# Design review: a minibinder for a cyclic nucleotide-binding domain-containing protein

The target is a cyclic nucleotide-binding domain-containing protein from Pseudomonadota.

Target sequence: MRAPFLTTEILRDAPRQSFQAGDRVILCGQPTDRAYLVSKGSLINVSTRQVWKAGEVVSLTGFLALEEYIHDIEAVADTTTVLIQRSLFRMASDRENRMTWPLSVCLASAATAVIAS

Starting binder sequence: QNFFIRWIIKIFDDIFSEFEKFSKKQIDKLIEKIKEKIEKAAEENPENKEEIERLLEILIKKAKRLKKKL

The predicted pose of the binder on its target:
Amino acid sequence: MRAPFLTTEILRDAPRQSFQAGDRVILCGQPTDRAYLVSKGSLINVSTRQVWKAGEVVSLTGFLALEEYIHDIEAVADTTTVLIQRSLFRMASDRENRMTWPLSVCLASAATAVIAS
Amino acid sequence: QNFFIRWIIKIFDDIFSEFEKFSKKQIDKLIEKIKEKIEKAAEENPENKEEIERLLEILIKKAKRLKKKL
């Protein structure tokens, strides 16, 4: 399922990065100050083997709940991502419904708290 | 249309994909935390209260189904 509020208009000026197959895209310990939206290609969580394809936000639960990513993410094929600052992500999600951001963070945070206990 | 609800349900589904293994006890704790937080959100946002309460019902049902599969 895509993030419908992350439209081409909202993302017009967001930076892009390109990766070759095998490149590490996100490293464990990297700050969650930016989300990664796959625009072309695919990425994989090295340890869980979860895959993200075009239109998907990588490690979304970690981005929402944590100060740092906790998994290494690698490109499976030649891949392009859109980098989305946290403030832009929040602004875009709140345009749809002002509860979108707080409930998203609430769920992700509840899950991390349960796992940590 | 129901993008808000669909998006929150997607977050819920992604939780189990990203953090992997929840025990039945952990799912019960998650249900309790979700009820607490979402009921509070419904009270603080009367204009969205009915929609938030419908969302809570959906999430609890999904969590109970996952618990049965363990």

Every structure here, and every gain, loss or tie in affinity, is a computational estimate rather than a measurement.

## Round 1: valine in place of Ile15

Within the binder, valine in place of Ile15 decreases predicted affinity for the target. In the parent, for now the starting design, this first-helix isoleucine rests against the target's Leu107 and Ala111. Valine keeps Ala111 and meets Thr61 but no longer reaches Leu107. Being one carbon shorter, it probably leaves that hydrophobic patch less well covered. Ile15 stays.

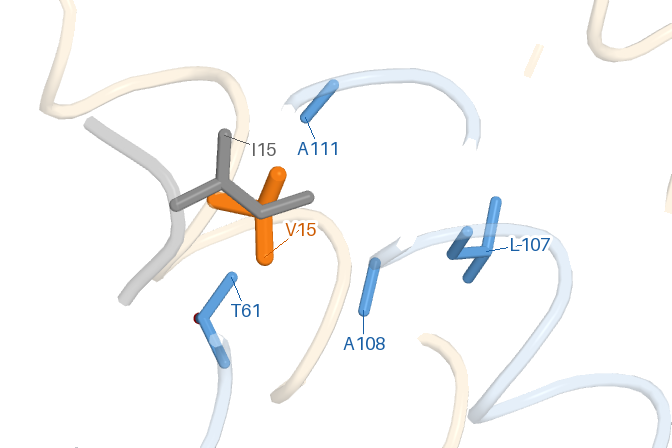
Valine (orange) in place of the binder's Ile15 (gray), with target residues Thr61, Leu107, Ala108 and Ala111 in blue. Dashes in these pictures mark polar contacts in a single prediction; the text counts only contacts that most of the models share.

## Round 2: tyrosine in place of Ile15

With tyrosine in place of the binder's Ile15, predicted affinity goes down. The ring touches the target's Thr61, Ala111 and Ile115, but it too gives up Leu107, and the binder's Phe19 loses its own contact with Ile115. A smaller and a larger residue both miss Leu107, which suggests that isoleucine's fit matters more here than bulk. The parent is unchanged.

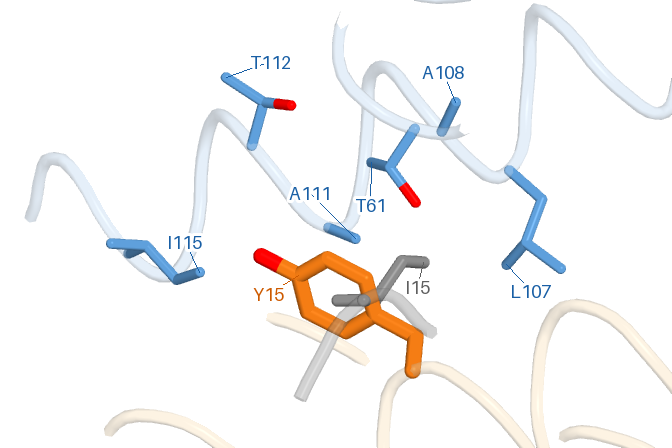
Tyrosine in place of Ile15, shown with the target's Thr61, Leu107, Ala111 and Ile115.

## Round 3: aspartate in place of Asn48

Aspartate in place of the binder's Asn48 comes out neutral in the prediction. This loop asparagine only grazes the target's Asn97 and Met99, whereas aspartate lies against Met99 and forms a salt bridge with Arg98. An ion pair between loops may be worth little because water already solvates both charges well. The mutation is not kept.

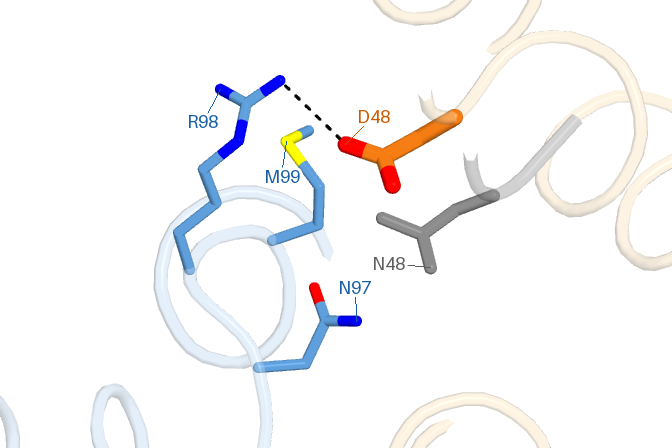
Aspartate in place of Asn48, beside the target's Asn97, Arg98 and Met99.

## Round 4: methionine in place of Lys29, arginine in place of Leu55

According to the prediction, methionine in place of Lys29 and arginine in place of Leu55 together make the binder far worse at holding the target. In the parent, Lys29 of the second helix leans on the target's Val114, and Leu55 of the third just brushes the target's Leu103. The variant cannot be placed reliably on the target, so there are no new contacts to interpret. A charge at position 55 might disturb the binder's own hydrophobic packing, but neither mutation is tested alone. Both are dropped.

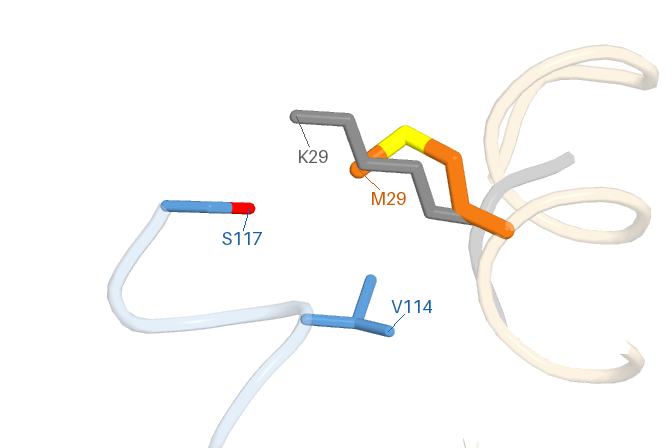
Methionine in place of Lys29, with the target's Val114 and Ser117.

## Round 5: asparagine in place of Asp14

Asparagine in place of the binder's Asp14 is a predicted improvement over the parent. The aspartate, on the first helix, makes only glancing contact with the target's Leu60. Asparagine settles against the target's Met1 and hydrogen-bonds to Thr61. An amide is about the same size as a carboxylate, but it can donate hydrogen bonds and costs less to shield from water, which plausibly suits this partly nonpolar spot.

The binder's Trp7 and Ile11 also gain contact with Met1, though they do so in the neutral third round too. The Asn14 variant becomes the parent.

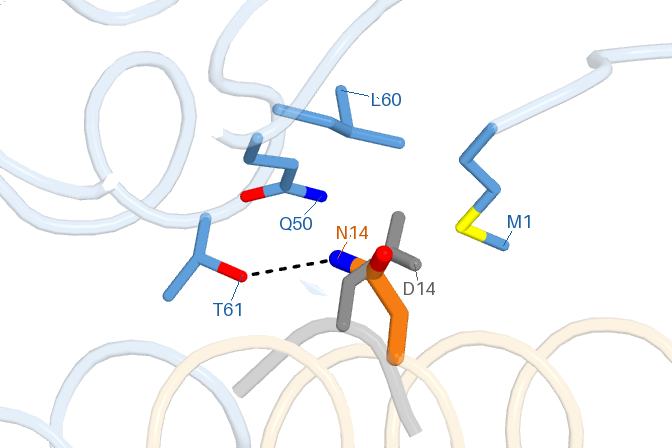
Asparagine in place of Asp14, among the target's Met1, Gln50, Leu60 and Thr61.

## Round 6: leucine in place of Glu18

Against the target, the variant with leucine in place of Glu18 is predicted to perform worse than the parent. The glutamate, at the end of the binder's first helix, sits against the target's Thr61 and hydrogen-bonds to it. Leucine has no side-chain group for such a bond and is left skimming the target's Gln50. Losing this polar anchor is the likely cost, so Glu18 stays.

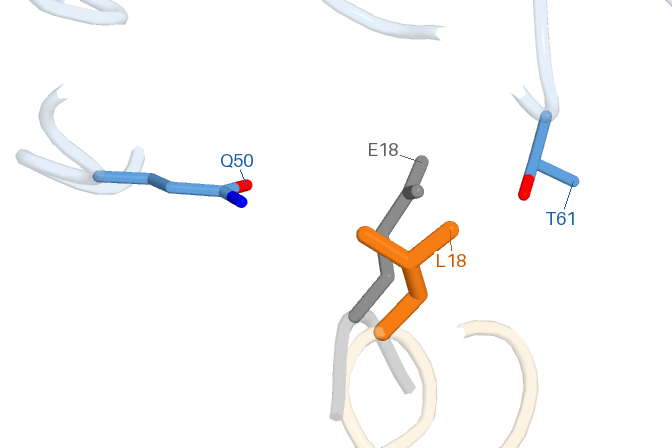
Leucine in place of Glu18, with the target's Gln50 and Thr61.

## Round 7: arginine in place of Phe4, phenylalanine in place of Trp7

Arginine in place of Phe4 and phenylalanine in place of Trp7, both on the binder's first helix, together decrease predicted affinity. Phe4 covers the target's Asn97, Thr100 and Leu103, of which arginine retains only Asn97.

Trp7 nests among the target's Met1, Ala3, Pro4, Phe5, Leu60 and Thr100 and hydrogen-bonds to Ser104. Phenylalanine keeps most of that packing but loses Pro4 and, lacking the indole NH, the hydrogen bond. Either mutation could account for the decline, and neither is carried forward.

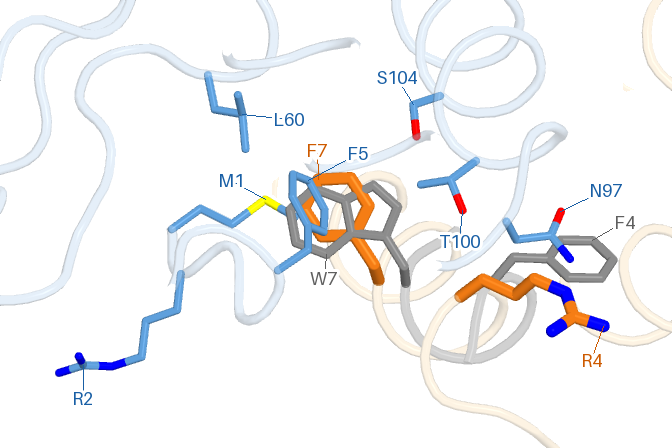
Arginine in place of Phe4 and phenylalanine in place of Trp7, with the target's Met1, Phe5, Leu60, Asn97, Thr100 and Ser104.

## Round 8: leucine in place of Phe4

With leucine in place of the binder's Phe4, predicted affinity goes up. Leucine preserves the parent's contacts with the target's Asn97, Thr100 and Leu103 and adds Met99, while the binder's neighboring Phe3 gains Thr100. A branched aliphatic side chain may fit this stretch of target helix more closely than a flat ring. Given arginine's retreat in round 7, the site appears to prefer a nonpolar residue of moderate size. Leu4 joins Asn14 in the parent.

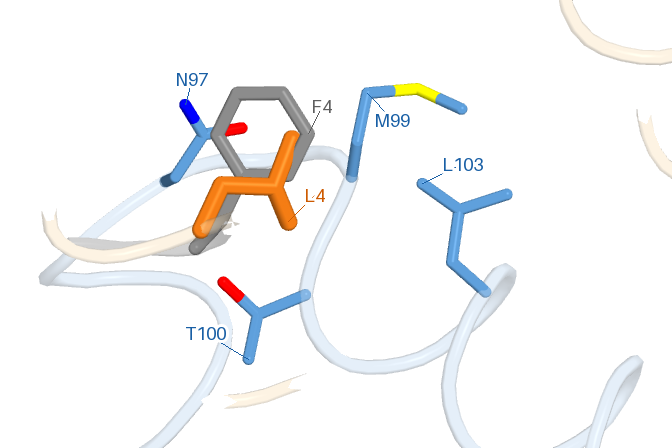
Leucine in place of Phe4, against the target's Asn97, Met99, Thr100 and Leu103.

## Round 9: glutamate in place of Ser17, tyrosine in place of Phe19

Glutamate in place of Ser17, paired with tyrosine in place of Phe19, registers as a predicted gain. The binder's position 17 hardly reaches the target's Gln50 with either side chain. Phe19, in the loop after the binder's first helix, rests on the target's Thr61 and Ile115. Tyrosine holds on to both and also contacts Thr112, forming a hydrogen bond with it. The binder's Ile15 picks up Thr61 as well.

The added hydroxyl offers the more visible explanation, since it finds a polar partner without sacrificing the ring's packing. Neither mutation is isolated, however, so the credit belongs to the pair. Both enter the parent.

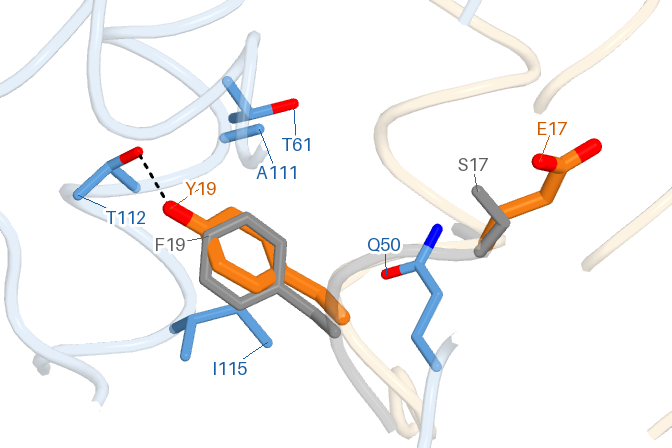
Glutamate in place of Ser17 and tyrosine in place of Phe19, with the target's Gln50, Thr61, Thr112 and Ile115.

## Round 10: glutamine in place of Ile8, leucine in place of Ile11

According to the prediction, glutamine in place of Ile8 and leucine in place of Ile11 leave the binder no better or worse at holding the target. On the first helix, Ile8 contacts the target's Leu103 and Ser104. Glutamine touches Leu103 and Leu107 and hydrogen-bonds to Ser104 and the backbone of Thr100.

The binder's Ile11 contacts the target's Met1, Leu60 and Leu107, and leucine trades Leu107 for Leu64 and Ser104. Meanwhile the binder's Lys10 loses Met1 and its Phe12 loses Leu107. Gains and losses may simply balance, and the parent stands.

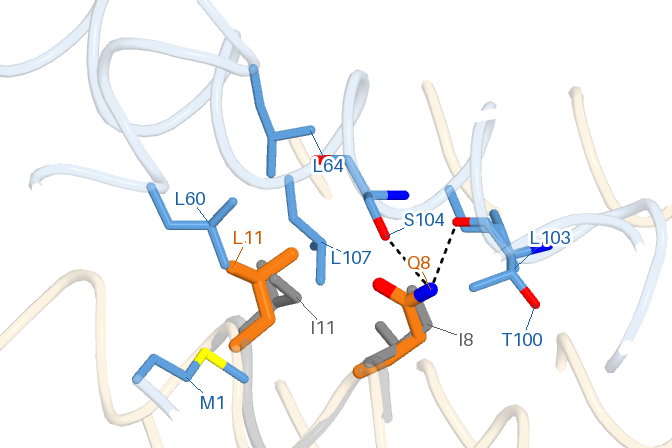
Glutamine in place of Ile8 and leucine in place of Ile11, with the target's Leu60, Leu64, Thr100, Leu103, Ser104 and Leu107.

## Round 11: leucine in place of Trp7, arginine in place of Gln26

Leucine in place of Trp7, together with arginine in place of Gln26, brings a steep predicted decline from the parent. At the binder's position 7, leucine retains only the target's Phe5 and Thr100, giving up Met1, Ala3, Pro4, Leu60 and the hydrogen bond to Ser104. On the binder's second helix, arginine keeps Gln26's contact with the target's Val114 and adds packing and a backbone hydrogen bond at Ile115.

The contacts point to the missing indole as the main cost, in line with round 7, although Trp7 is never replaced on its own. Both mutations are discarded.

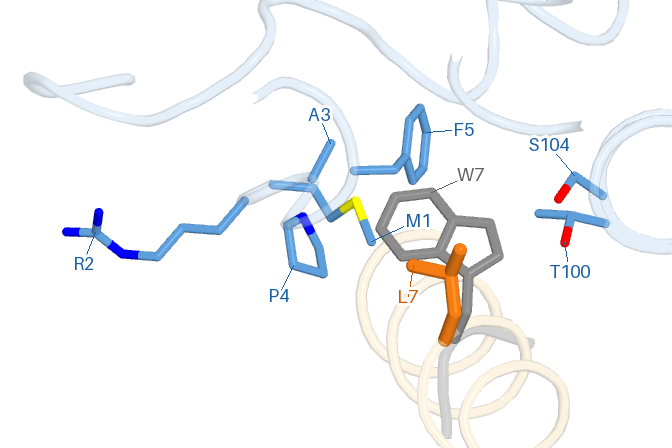
Leucine in place of Trp7, with the target's Met1, Ala3, Pro4, Phe5, Thr100 and Ser104.

## Round 12: arginine in place of Glu18

The variant with arginine in place of the binder's Glu18 is expected to perform worse against the target than the parent. In this parent, the glutamate lies against the target's Ser59 and Thr61, hydrogen-bonding to the Thr61 side chain and to the backbone of Leu60 and Thr61. Arginine abandons all of this for Gln50, and the binder's Asn14 loses its own bond to Thr61.

Neither leucine nor arginine has a side chain suited to accepting hydrogen bonds, so the target loop probably needs an acceptor here. Glu18 is retained.

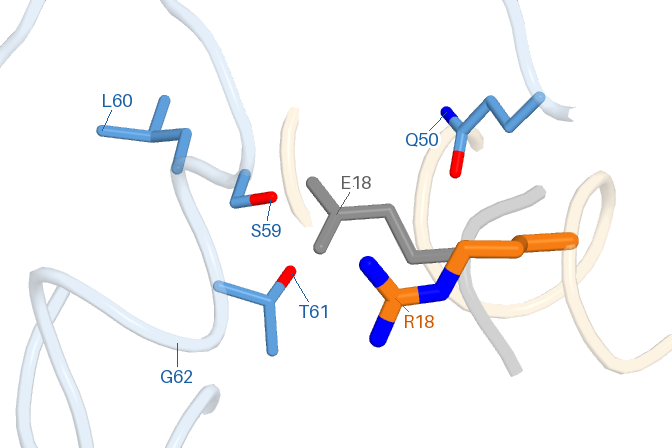
Arginine in place of Glu18, near the target's Gln50, Ser59, Leu60 and Thr61.

## Round 13: lysine in place of Ile52

On the binder's third helix, lysine in place of Ile52 decreases predicted affinity. Both side chains touch the target's Met99, so the contacts do not explain the result. A flexible, charged residue may be a poorer partner for methionine, or may support the binder's fold less well. Ile52 stays.

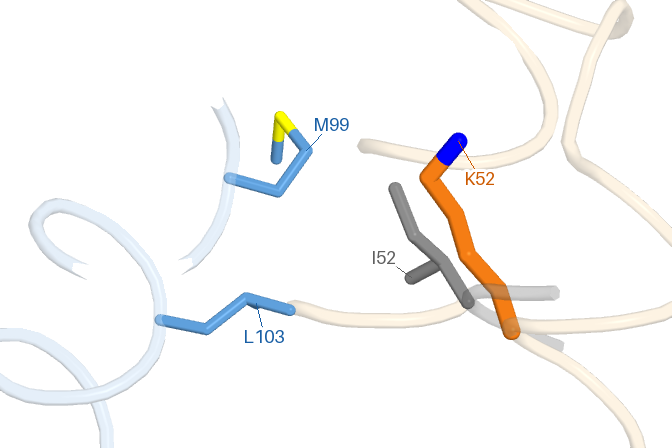
Lysine in place of Ile52, with the target's Met99 and Leu103.

## Round 14: leucine in place of Ile11

With leucine in place of the binder's Ile11 as the sole mutation, predicted affinity holds steady. Leucine keeps the target's Met1, Leu60 and Leu107 and adds Leu64 and Ser104. The two isomers offer the same nonpolar bulk, so touching more residues need not mean burying more surface. The parent keeps isoleucine.

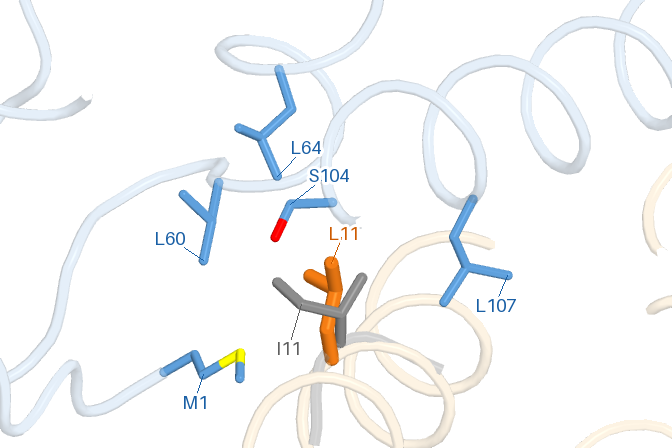
Leucine in place of Ile11, among the target's Met1, Leu60, Leu64, Ser104 and Leu107.

## Round 15: glutamine in place of Ile8

On its own, glutamine in place of the binder's Ile8 is predicted to be neutral. It keeps isoleucine's contact with the target's Leu103 and hydrogen-bonds to the Ser104 side chain and the backbone of Thr100 and Ser104. Those bonds may only repay the cost of taking an amide out of water. With round 14, this indicates that the tie in round 10 conceals no large opposing effects. Ile8 remains.

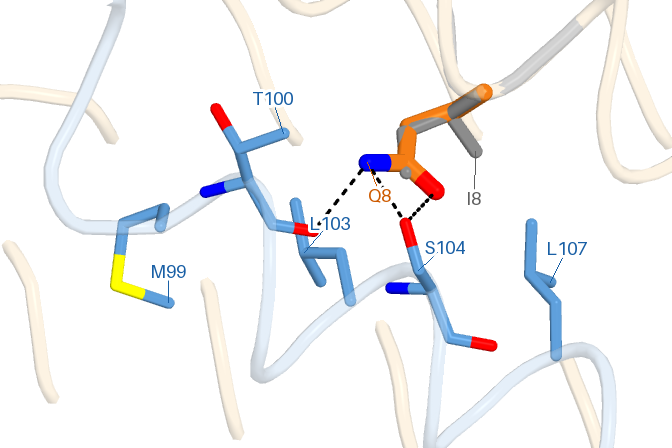
Glutamine in place of Ile8, with the target's Thr100, Leu103, Ser104 and Leu107.

## Round 16: leucine in place of Ile11, aspartate in place of Asn48

According to the prediction, combining leucine in place of Ile11 with aspartate in place of Asn48 makes the binder neither better nor worse at holding the target. Leucine again adds the target's Leu64 and Ser104. Aspartate keeps asparagine's contact with the target's Met99 and again pairs with Arg98. Each mutation is neutral alone, and they show no sign of reinforcing each other. Neither is adopted.

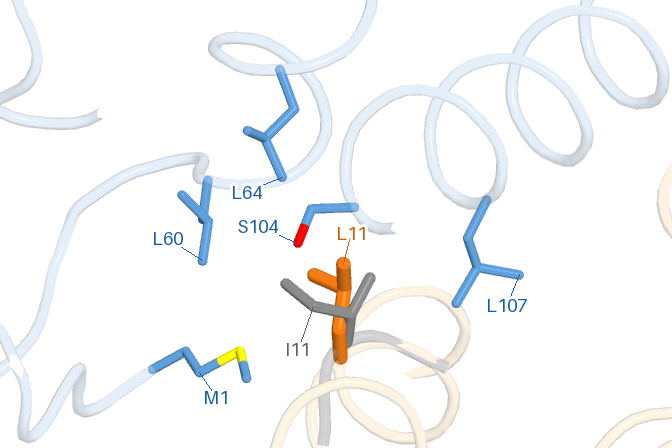
Leucine in place of Ile11, with the target's Met1, Leu60, Leu64, Ser104 and Leu107.

## Round 17: proline in place of Phe3

Proline in place of the binder's Phe3 shows no departure from the parent in predicted affinity. Phenylalanine touches the target's Phe5, Glu96 and Thr100, while proline makes only faint contact with Glu96. The ring's contacts therefore seem to contribute little, and proline is often tolerated in the first turn of a helix. The parent keeps Phe3.

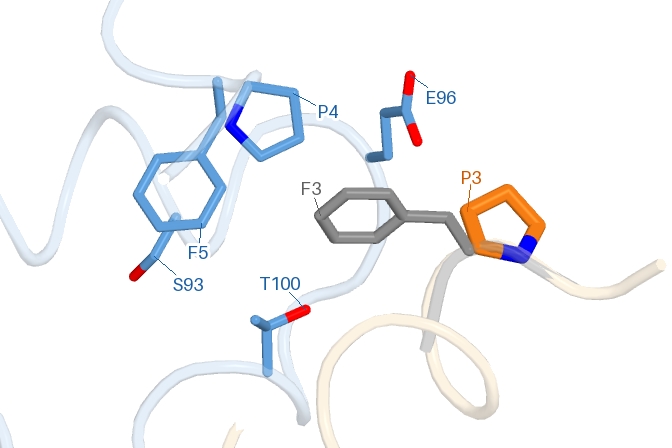
Proline in place of Phe3, near the target's Pro4, Phe5, Glu96 and Thr100.

## The final design

The best design is the parent established in round 9, with leucine in place of Phe4, asparagine in place of Asp14, glutamate in place of Ser17 and tyrosine in place of Phe19. It is predicted to bind far better than the starting design, and its interface is modelled with confidence.

Final binder sequence: QNFLIRWIIKIFDNIFEEYEKFSKKQIDKLIEKIKEKIEKAAEENPENKEEIERLLEILIKKAKRLKKKL

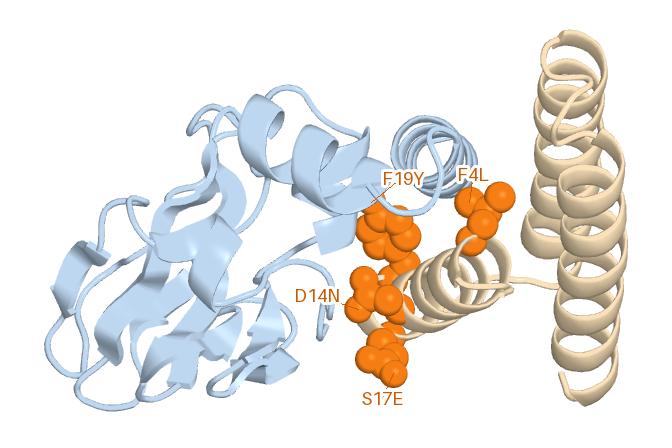
The final complex, with the target in pale blue, the binder in pale orange and the side chains that differ from the start as orange spheres.

## What this target wants from a binder

The predictions favor a first helix that lays well-fitted nonpolar side chains along the target's helical surface from Met99 to Ala111. That means leucine at binder position 4, facing Met99 and Leu103, and isoleucine at 15, reaching Leu107. Tryptophan appears best at 7, where it spans the target's N-terminal residues and bonds to Ser104. Position 11 takes isoleucine or leucine. The binder's second helix covers the target from Cys106 to Val114, and Ile52 on the third is best kept against Met99.

Around the target's Thr61, the predictions favor specific polar partners: a neutral amide at binder position 14 and glutamate at 18. Tyrosine at 19, which bonds to the target's Thr112, is favored as tested, alongside glutamate at 17.

They weigh against valine or tyrosine at binder position 15, leucine or arginine at 18, and lysine at 52. Smaller residues at 7, arginine at 4 or 26, methionine at 29 and arginine at 55 appear only in losing pairs, so their individual costs are uncertain. Positions 3, 8 and 48 tolerate the substitutions tried, and neither extra hydrogen bonds from position 8 nor a salt bridge to the target's Arg98 brings a predicted benefit.